# Nanobody substitutions against S-adenosylmethionine decarboxylase proenzyme

Target, S-adenosylmethionine decarboxylase proenzyme from unclassified Elusimicrobiota: MKALGQHLILELYGCSAAALSSVTKVQDAMLKAARAADATIIDSIFHHFKPYGVSGVVVIAESHFAIHTWPEHRYASLDLYTCGEKTRPWQAFKVVKKIFKSTHFSVMKMERGLLPK

Starting nanobody, numbered sequentially along the chain: QVQLVESGGGSVQAGGSLRLSCAASGSNFSIDYAGWFRQAPGKEREGVAALNVGRGSTYYADSVKGRFTVSLDNAKNTVYLQMNSLKPEDTALYYCAAVVEYTDPDGEPLLGFYWGQGTQVTVSA

Folding the sequences together gives this model.
């Protein structure tokens, strides 16, 4: 165990434009993702951005989950950053992919908190 | 829609106790997570305590561990924060927030996140 946390950087393509344009649905998806990751939710802030997109963050004790959507491109970019051994960020990924009905995606995992001696 | 209303704040001398309540109201909902937050004058808001209802697990900030306890009464939809051994440093506006599961008009279960308006706690030396 050498890193403080892990960061999943997601590109979700072919998503439901209706889901991505709804603040309520995007917040629902991200809260369900945090629950699936077994994370401790601290705060949740989501806003509409014109013309159609949603941007927001769920703050968790273990770090954060963030999203920005472009419904007009049926695309969302997400950050699923967690620390500690008990969270399950891959379960969060499965939840958001399903809820947004993403048809294809790209996932990069980065270990974060690689501390020098 | 769900509304959260805090109560139980007030003034107390150092070493005293207070119990804050956060009553949730609305139709056809349940609390999934609940948390207490505080903001002292000139400081950023900070998380104090949280409860994951499904797992029964809790989180506490280091500054309050052993002194504060969060709990939920499901029958009353009310989240409590029991604050013991209060210090002047605990003086702040205290907010509750909750993740709530509710059913939209189409019958779909959704999660939402809601804030209360806050209740003042003042601890004098």
């Amino acid at each position: 165990m050498k890193a403080l946390g892990q960061h999943l950087i997601l590109e979700l393509y072919g998503c439901s434009a209706a889901a991505l344009s709804s603040v309520t649905k995007v917040q629902d998806a991200m809260l369900k993702a945090a629950r699936a990751a077994d994370a401790t939710i601290i705060d949740s802030i989501f806003h509409h951005f014109k013309p159609y997109g949603v941007s927001g963050v769920v703050v968790i004790a273990e770090s954060h989950f963030a999203i920005h959507t472009w419904p007009e491109h049926r695309y969302a970019s997400l950050d699923l950053y967690t620390c500690g051994e008990k969270t399950r960020p891959w379960q969060a990924f499965k939840v958001v992919k399903k809820i947004f009905k993403s048809t294809h995606f790209s996932v990069m995992k980065m270990e974060r908190g690689l501390l020098p001696k | 829609q769900v509304q959260l209303v805090e109560s139980g704040g007030g003034s107390v001398q150092a070493g005293g106790s207070l119990r804050l309540s956060c009553a949730a109201s609305g139709s056809n909902f349940s609390i999934d997570y609940a948390g207490w937050f505080r903001q002292a004058p000139g400081k950023e808001r900070e998380g104090v305590a949280a409860l994951n209802v499904g797992r029964g697990s809790t989180y506490y900030a280091d500054s309050v561990k052993g002194r504060f306890t969060v709990s939920l009464d499901n029958a009353k939809n009310t989240v409590y924060l029991q604050m013991n051994s209060l210090k002047p440093e605990d003086t702040a506006l205290y907010y509750c927030a909750a993740v709530v599961e509710y059913t939209d008009p189409d019958g779909e279960p959704l999660l939402g996140f809601y804030w209360g308006q806050g209740t003042q706690v003042t601890v004098s030396a």

All structures and binding outcomes here come from prediction, and none was measured.

## The three CDR loops

Step 1 combined Y33L in CDR1 with E108H in CDR3 and gave a poorer predicted binder than the starting design. Binder Y33 had packed against target I41 and hydrogen-bonded to the A39 backbone, while E108 formed a salt bridge with target K25. Leucine has no hydroxyl and histidine no negative charge, so either loss may have mattered. The variant could not be placed reliably on the target.

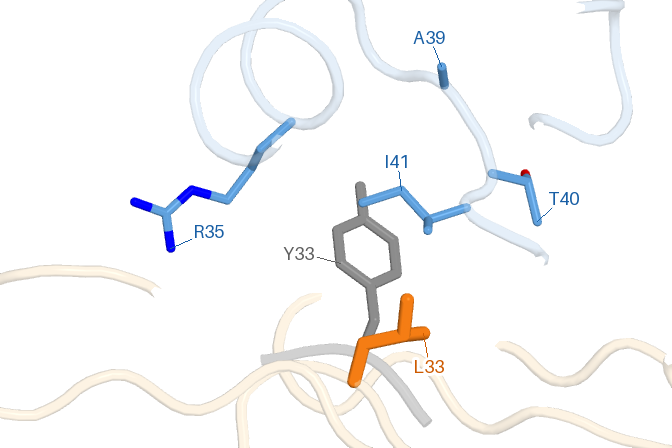
Y33L beside target R35, A39, T40 and I41, with the old side chain gray, the new one orange and target residues blue. In every panel, a dashed line is a polar contact in that particular model; a bond that most other predictions lack is treated as absent in the text.

In step 2, D32G with F113W made a poorer predicted binder. Glycine removed the carboxylate that paired CDR1 with target R35. Tryptophan added bulk in CDR3, where F113 had rested on target I41, D43 and S44. The modelled complex was too uncertain to show which change was responsible.

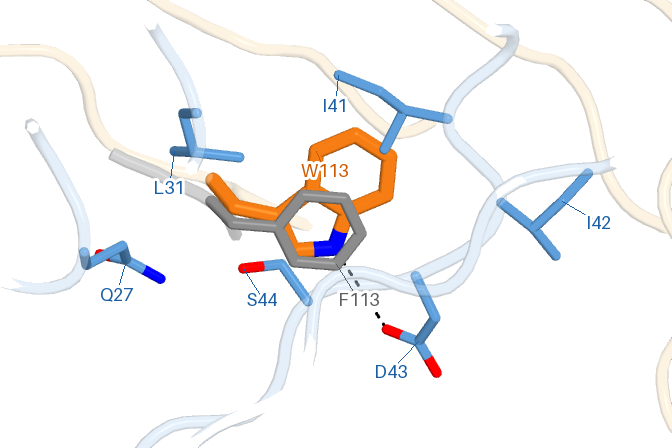
F113W near target Q27, L31, I41 and S44.

Step 3, Y59P with F113A, also yielded a poorer predicted binder, with no dependable binding geometry. In CDR2, Y59 had covered target T40, I42 and A61. The pair thus removed two rings from the target's strand surface, and proline may also have distorted the binder's backbone.

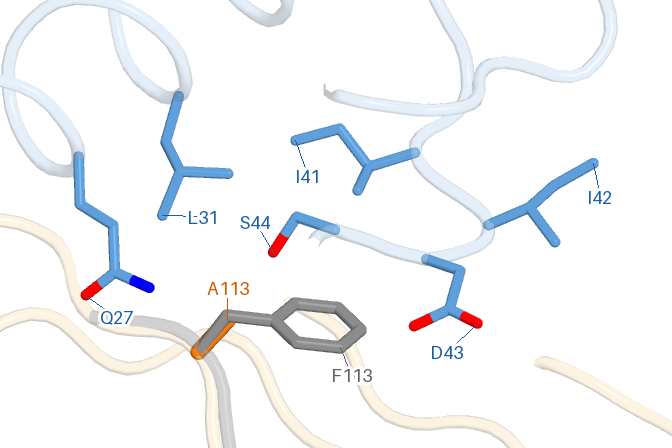
F113A near target Q27, L31, I41 and S44.

Step 4 introduced R55E, L110Y and L111Y, and the result was a poorer predicted binder. Binder R55 had formed a salt bridge with target D38, which glutamate would tend to repel. The two CDR3 leucines had lain along the target helix at D28, L31 and K32, where tyrosines might not fit. Without a trustworthy structure, both explanations remained inferences.

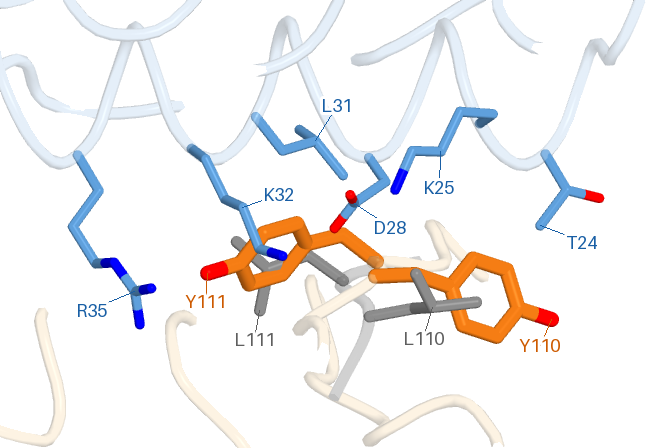
L110Y and L111Y laid onto the earlier design's pose, near target D28, L31 and K32.

## The target strand and the loop before it

In step 5, A50V, N52K and F113Y together produced a better predicted binder, which became the running best. In CDR2, V50 packed against target T40, which alanine had only grazed. K52 formed a salt bridge with target D38 and hydrogen bonds to its backbone and to T40, although binder R55 stopped packing against D38. Y113 kept its backbone bond to target Q27 and added a hydrogen bond to the I42 backbone. The new polar contacts plausibly helped, but their contributions were not separated.

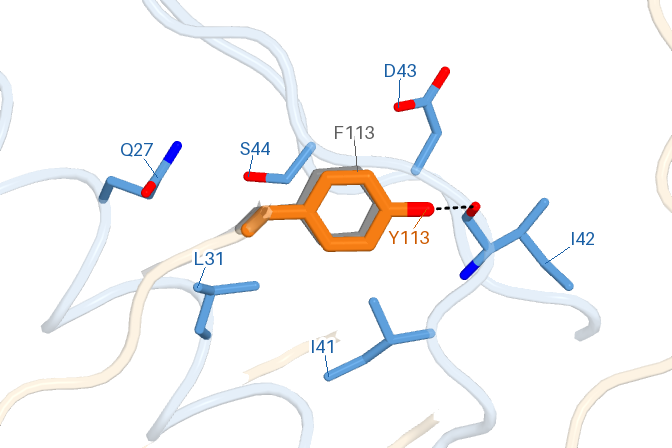
F113Y beside target Q27, I41, I42, D43 and S44.

Step 6 combined D32R, L111W and Y113D into a far poorer predicted binder whose placement was uncertain. Arginine faced target R35 with a like charge, and aspartate replaced a packing ring near the acidic target D43. Tryptophan was also much bulkier than the leucine against the helix. Any of these could have disrupted the interface.

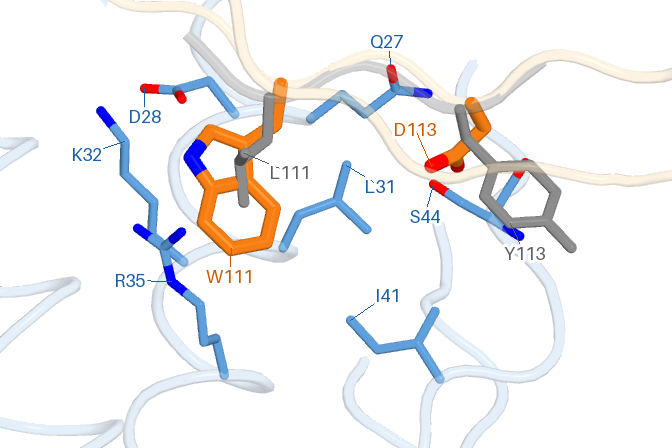
Y113D and L111W laid onto the earlier design's pose, near target Q27, L31, K32, I41 and S44.

With Y33F, Y59R and Y113F, step 7 gave a comparable predicted binder and was not carried forward. Both phenylalanines lost their hydrogen bonds to the target backbone but still packed, F33 against target R35 and I41, and F113 along I41 to S44. R59 traded ring packing for a hydrogen bond to target T40 and a salt bridge with E62. Gains may have offset losses, but neither hydroxyl was indispensable in this combination.

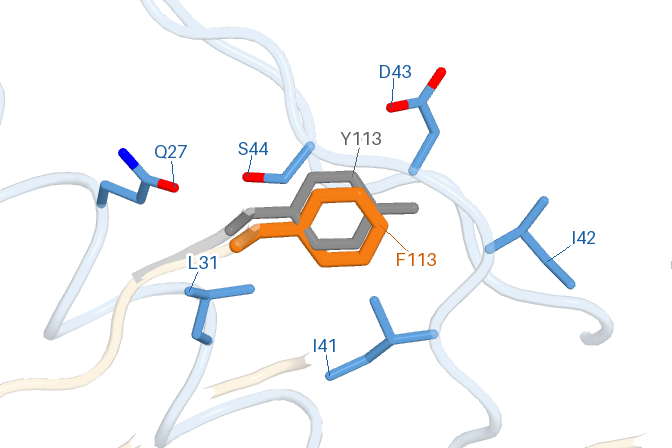
Y113F beside target Q27, I41, I42, D43 and S44.

Step 8 paired V50F with Y102Q, and this better predicted binder became the running best. F50 reached target I42 as well as T40, plausibly burying more nonpolar surface. In CDR3, Y102 had only brushed target T24, and glutamine made no lasting contact. Binder Y33 moved its hydrogen bond from the target A39 backbone to that of I41, and V99 lost its packing on I41. The contacts pointed toward F50, though neither substitution was tested alone.

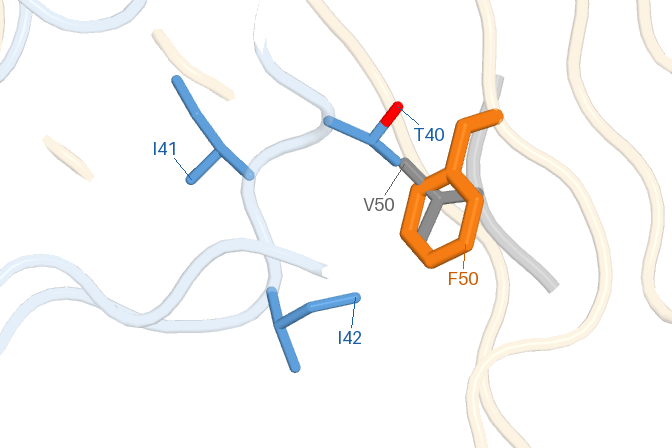
V50F beside target T40, I41 and I42.

K52I alone, in step 9, made a far poorer predicted binder with no reliable position on the target. Isoleucine could supply neither the salt bridge to target D38 nor the side-chain hydrogen bonds to that loop. This suggested that lysine's long reach and charged tip mattered here.

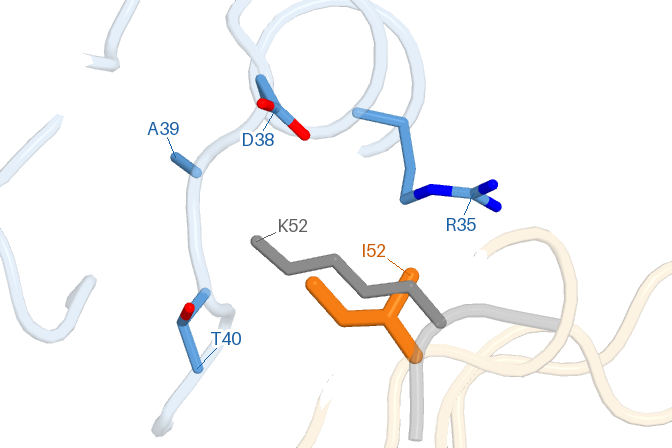
K52I near target R35, D38, A39 and T40.

## CDR1 and the edge of the interface

Step 10, comprising D32E, Y33R and G112E, gave a far poorer predicted binder and no credible complex. Glutamate preserved the charge facing target R35 but lengthened the side chain. Arginine put a positive charge where Y33 had packed on target T40 and I41, and E112 added bulk and charge near target Q27 and L31. Crowding or charge burial was plausible, but could not be assigned to one position.

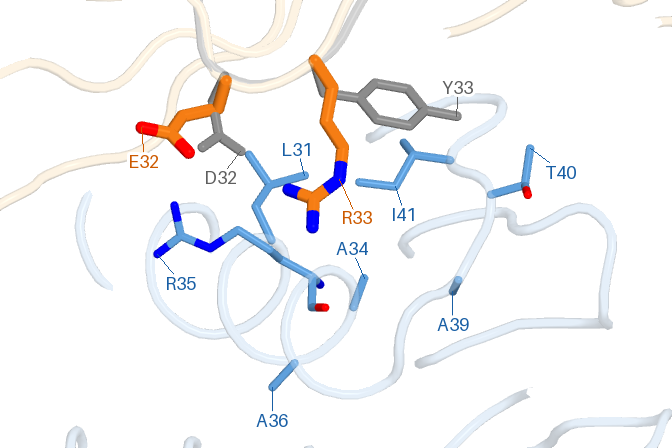
Y33R and D32E laid onto the earlier design's pose, near target R35, A39, T40 and I41.

In step 11, Y33Q by itself gave a better predicted binder and became the running best. Glutamine retained both the packing on target I41 and the hydrogen bond to its backbone, while giving up T40. Binder V99 regained I41, and Y113 now packed on target I42. A slimmer side chain that could still hydrogen-bond may have let its neighbors settle closer to the strand.

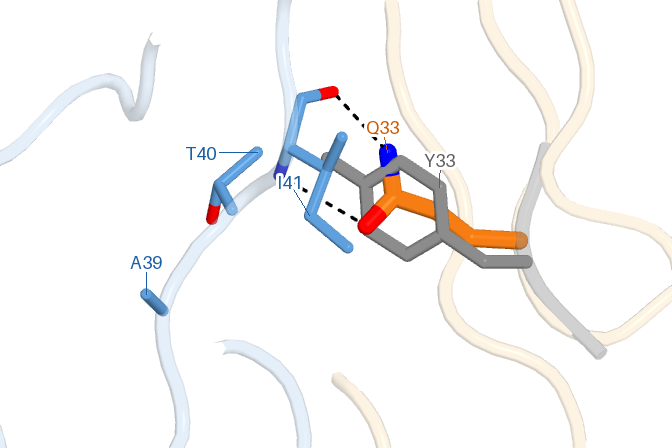
Y33Q beside target A39, T40 and I41.

Step 12, Q102N, yielded an essentially equivalent predicted binder and was not kept. Neither amide made sustained contact with the target, consistent with the indifference to side-chain length.

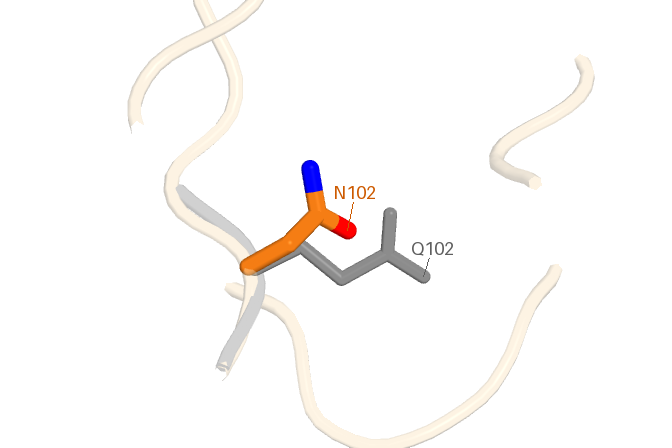
Q102N, with no target residue close enough to be drawn.

## CDR3 along the target helix

Step 13 brought together F50L, L111R and G112L, making a far poorer predicted binder that could not be positioned with confidence. L50 removed the ring over target T40 and I42. R111 put a positive charge beside target L31 and K32, and L112 added a side chain where glycine had skimmed the helix. The three effects could not be distinguished.

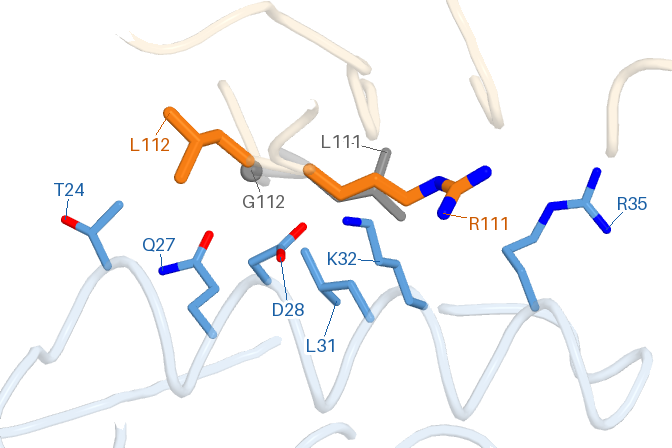
L111R and G112L near target Q27, D28, L31, K32 and R35.

L110M, in step 14, gave a similar predicted binder and left the running best unchanged. Methionine kept the packing against target D28 and also reached K25. That extra contact with a flexible, charged residue apparently added little.

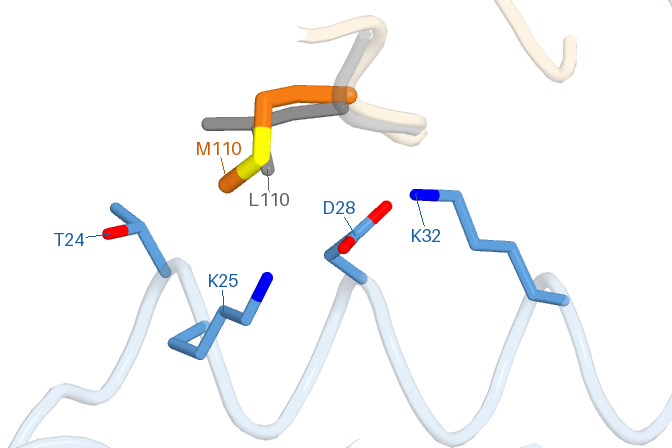
L110M beside target T24, K25, D28 and K32.

In step 15, L111I produced a far poorer predicted binder. Isoleucine preserved the backbone hydrogen bond to target D28 and the packing on L31 and K32. It also reached target R35, as did the packing of binder D32, while Y113 lost target S44. These contacts did not explain so large a drop, though branching closer to the backbone may have strained the loop.

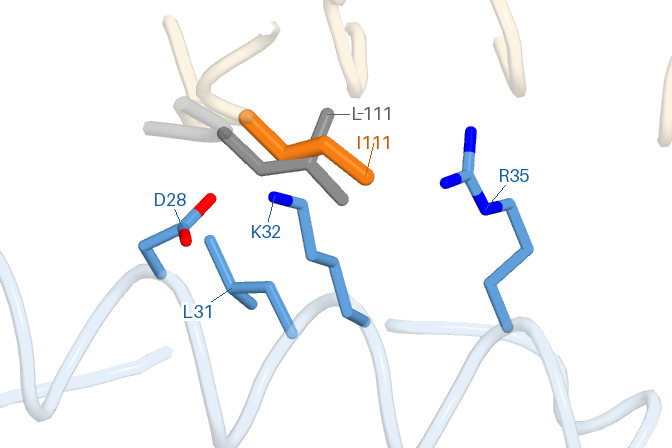
L111I beside target D28, L31, K32 and R35.

Step 16 tested G112L alone and also gave a far poorer predicted binder. Leucine only grazed target T24, Q27 and L31, but contacts shifted elsewhere. Binder F50 lost its packing on target T40, K52 its hydrogen bond to T40, and Y113 its packing on I41. Binder Y59 gained target I42 and A61, and L111 gained R35. A side chain here may have displaced the nanobody or altered a loop conformation that needed glycine.

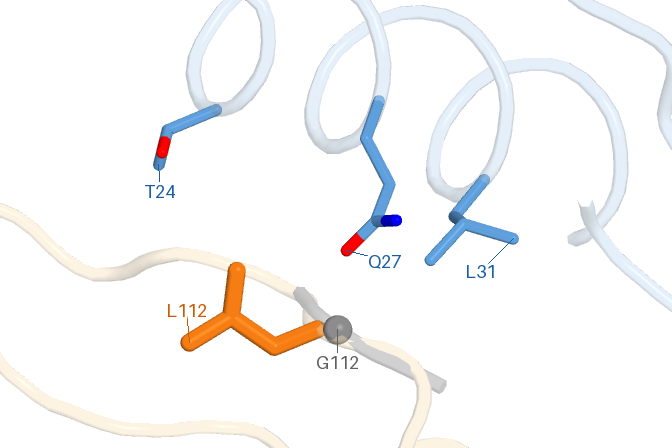
G112L beside target T24, Q27 and L31.

The L111N variant of step 17 was a far poorer predicted binder. Asparagine kept leucine's contacts and added packing and a hydrogen bond with target R35. Binder D32 and L110 gained packing, but framework W115 lost its hydrogen bond to target D43. Taken with the isoleucine result, this suggested that the site preferred both leucine's shape and its nonpolar character.

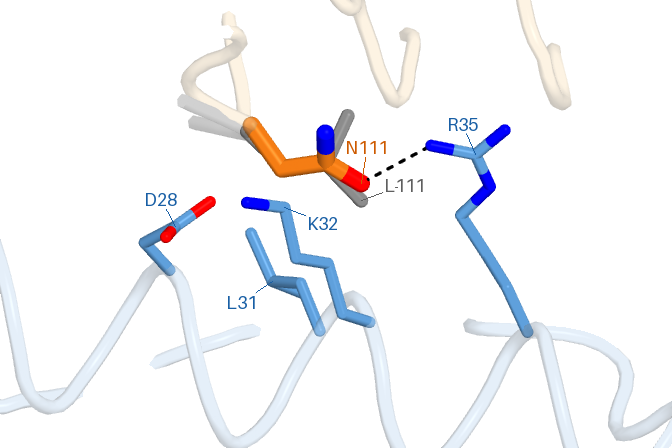
L111N beside target D28, L31, K32 and R35.

Step 18 combined D32A, F50V and P109M and gave a poorer predicted binder. A32 exchanged the salt bridge with target R35 for packing and a backbone hydrogen bond, and V50 no longer reached target I42. M109 kept the backbone bond to target K32 and packed against it, but lacked proline's rigidity. Binder K52 and Y113 also lost packing on target T40 and S44, respectively. The new contacts apparently did not offset these losses.

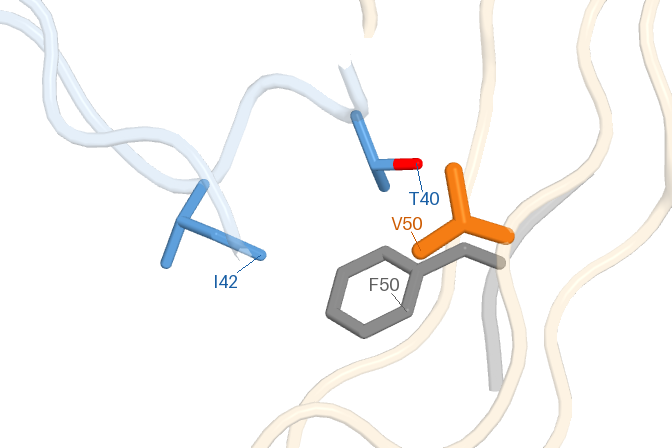
F50V beside target T40 and I42.

## What the predictions favor

The best design overall came from step 11 and carried Y33Q, A50F, N52K, Y102Q and F113Y. It was a far better predicted binder than the start, with a confidently modelled interface.

Final nanobody: QVQLVESGGGSVQAGGSLRLSCAASGSNFSIDQAGWFRQAPGKEREGVAFLKVGRGSTYYADSVKGRFTVSLDNAKNTVYLQMNSLKPEDTALYYCAAVVEQTDPDGEPLLGYYWGQGTQVTVSA

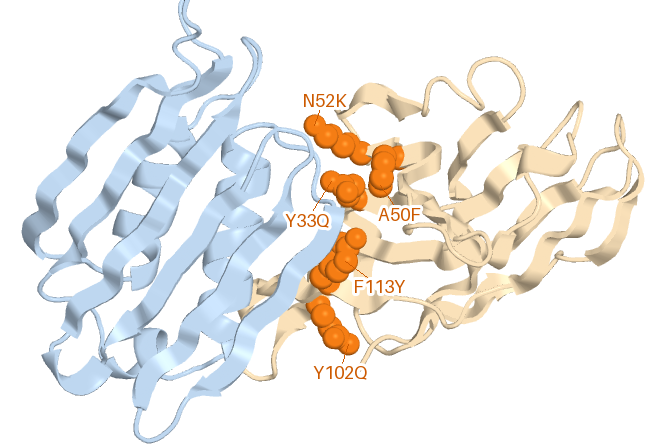
The final complex, with the target pale blue, the binder pale orange and side chains that differ from the start as orange spheres.

Along the target strand, the predictions favored aromatic packing combined with hydrogen bonds to the target backbone. Binder F50 covered target T40 and I42, Y113 lay along I41 to S44, and the slimmer, polar Q33 bonded to I41. Binder F37 and V99 added nonpolar packing, and W115 hydrogen-bonded to target D43.

Complementary charges surrounded this patch. Binder K52 paired with target D38, D32 with R35, E108 with K25, and R45 with D43, although only K52 was tested in isolation. Against the target helix, the predictions favored leucine at binder position 111 and glycine at 112. Position 110 tolerated methionine, and 102 accepted either amide.

The predictions argued against a nonpolar replacement for K52, added bulk at 112, and even similarly sized replacements for L111. Charge reversals at binder positions 32 and 55 also looked unfavorable, though they were tried only alongside other substitutions.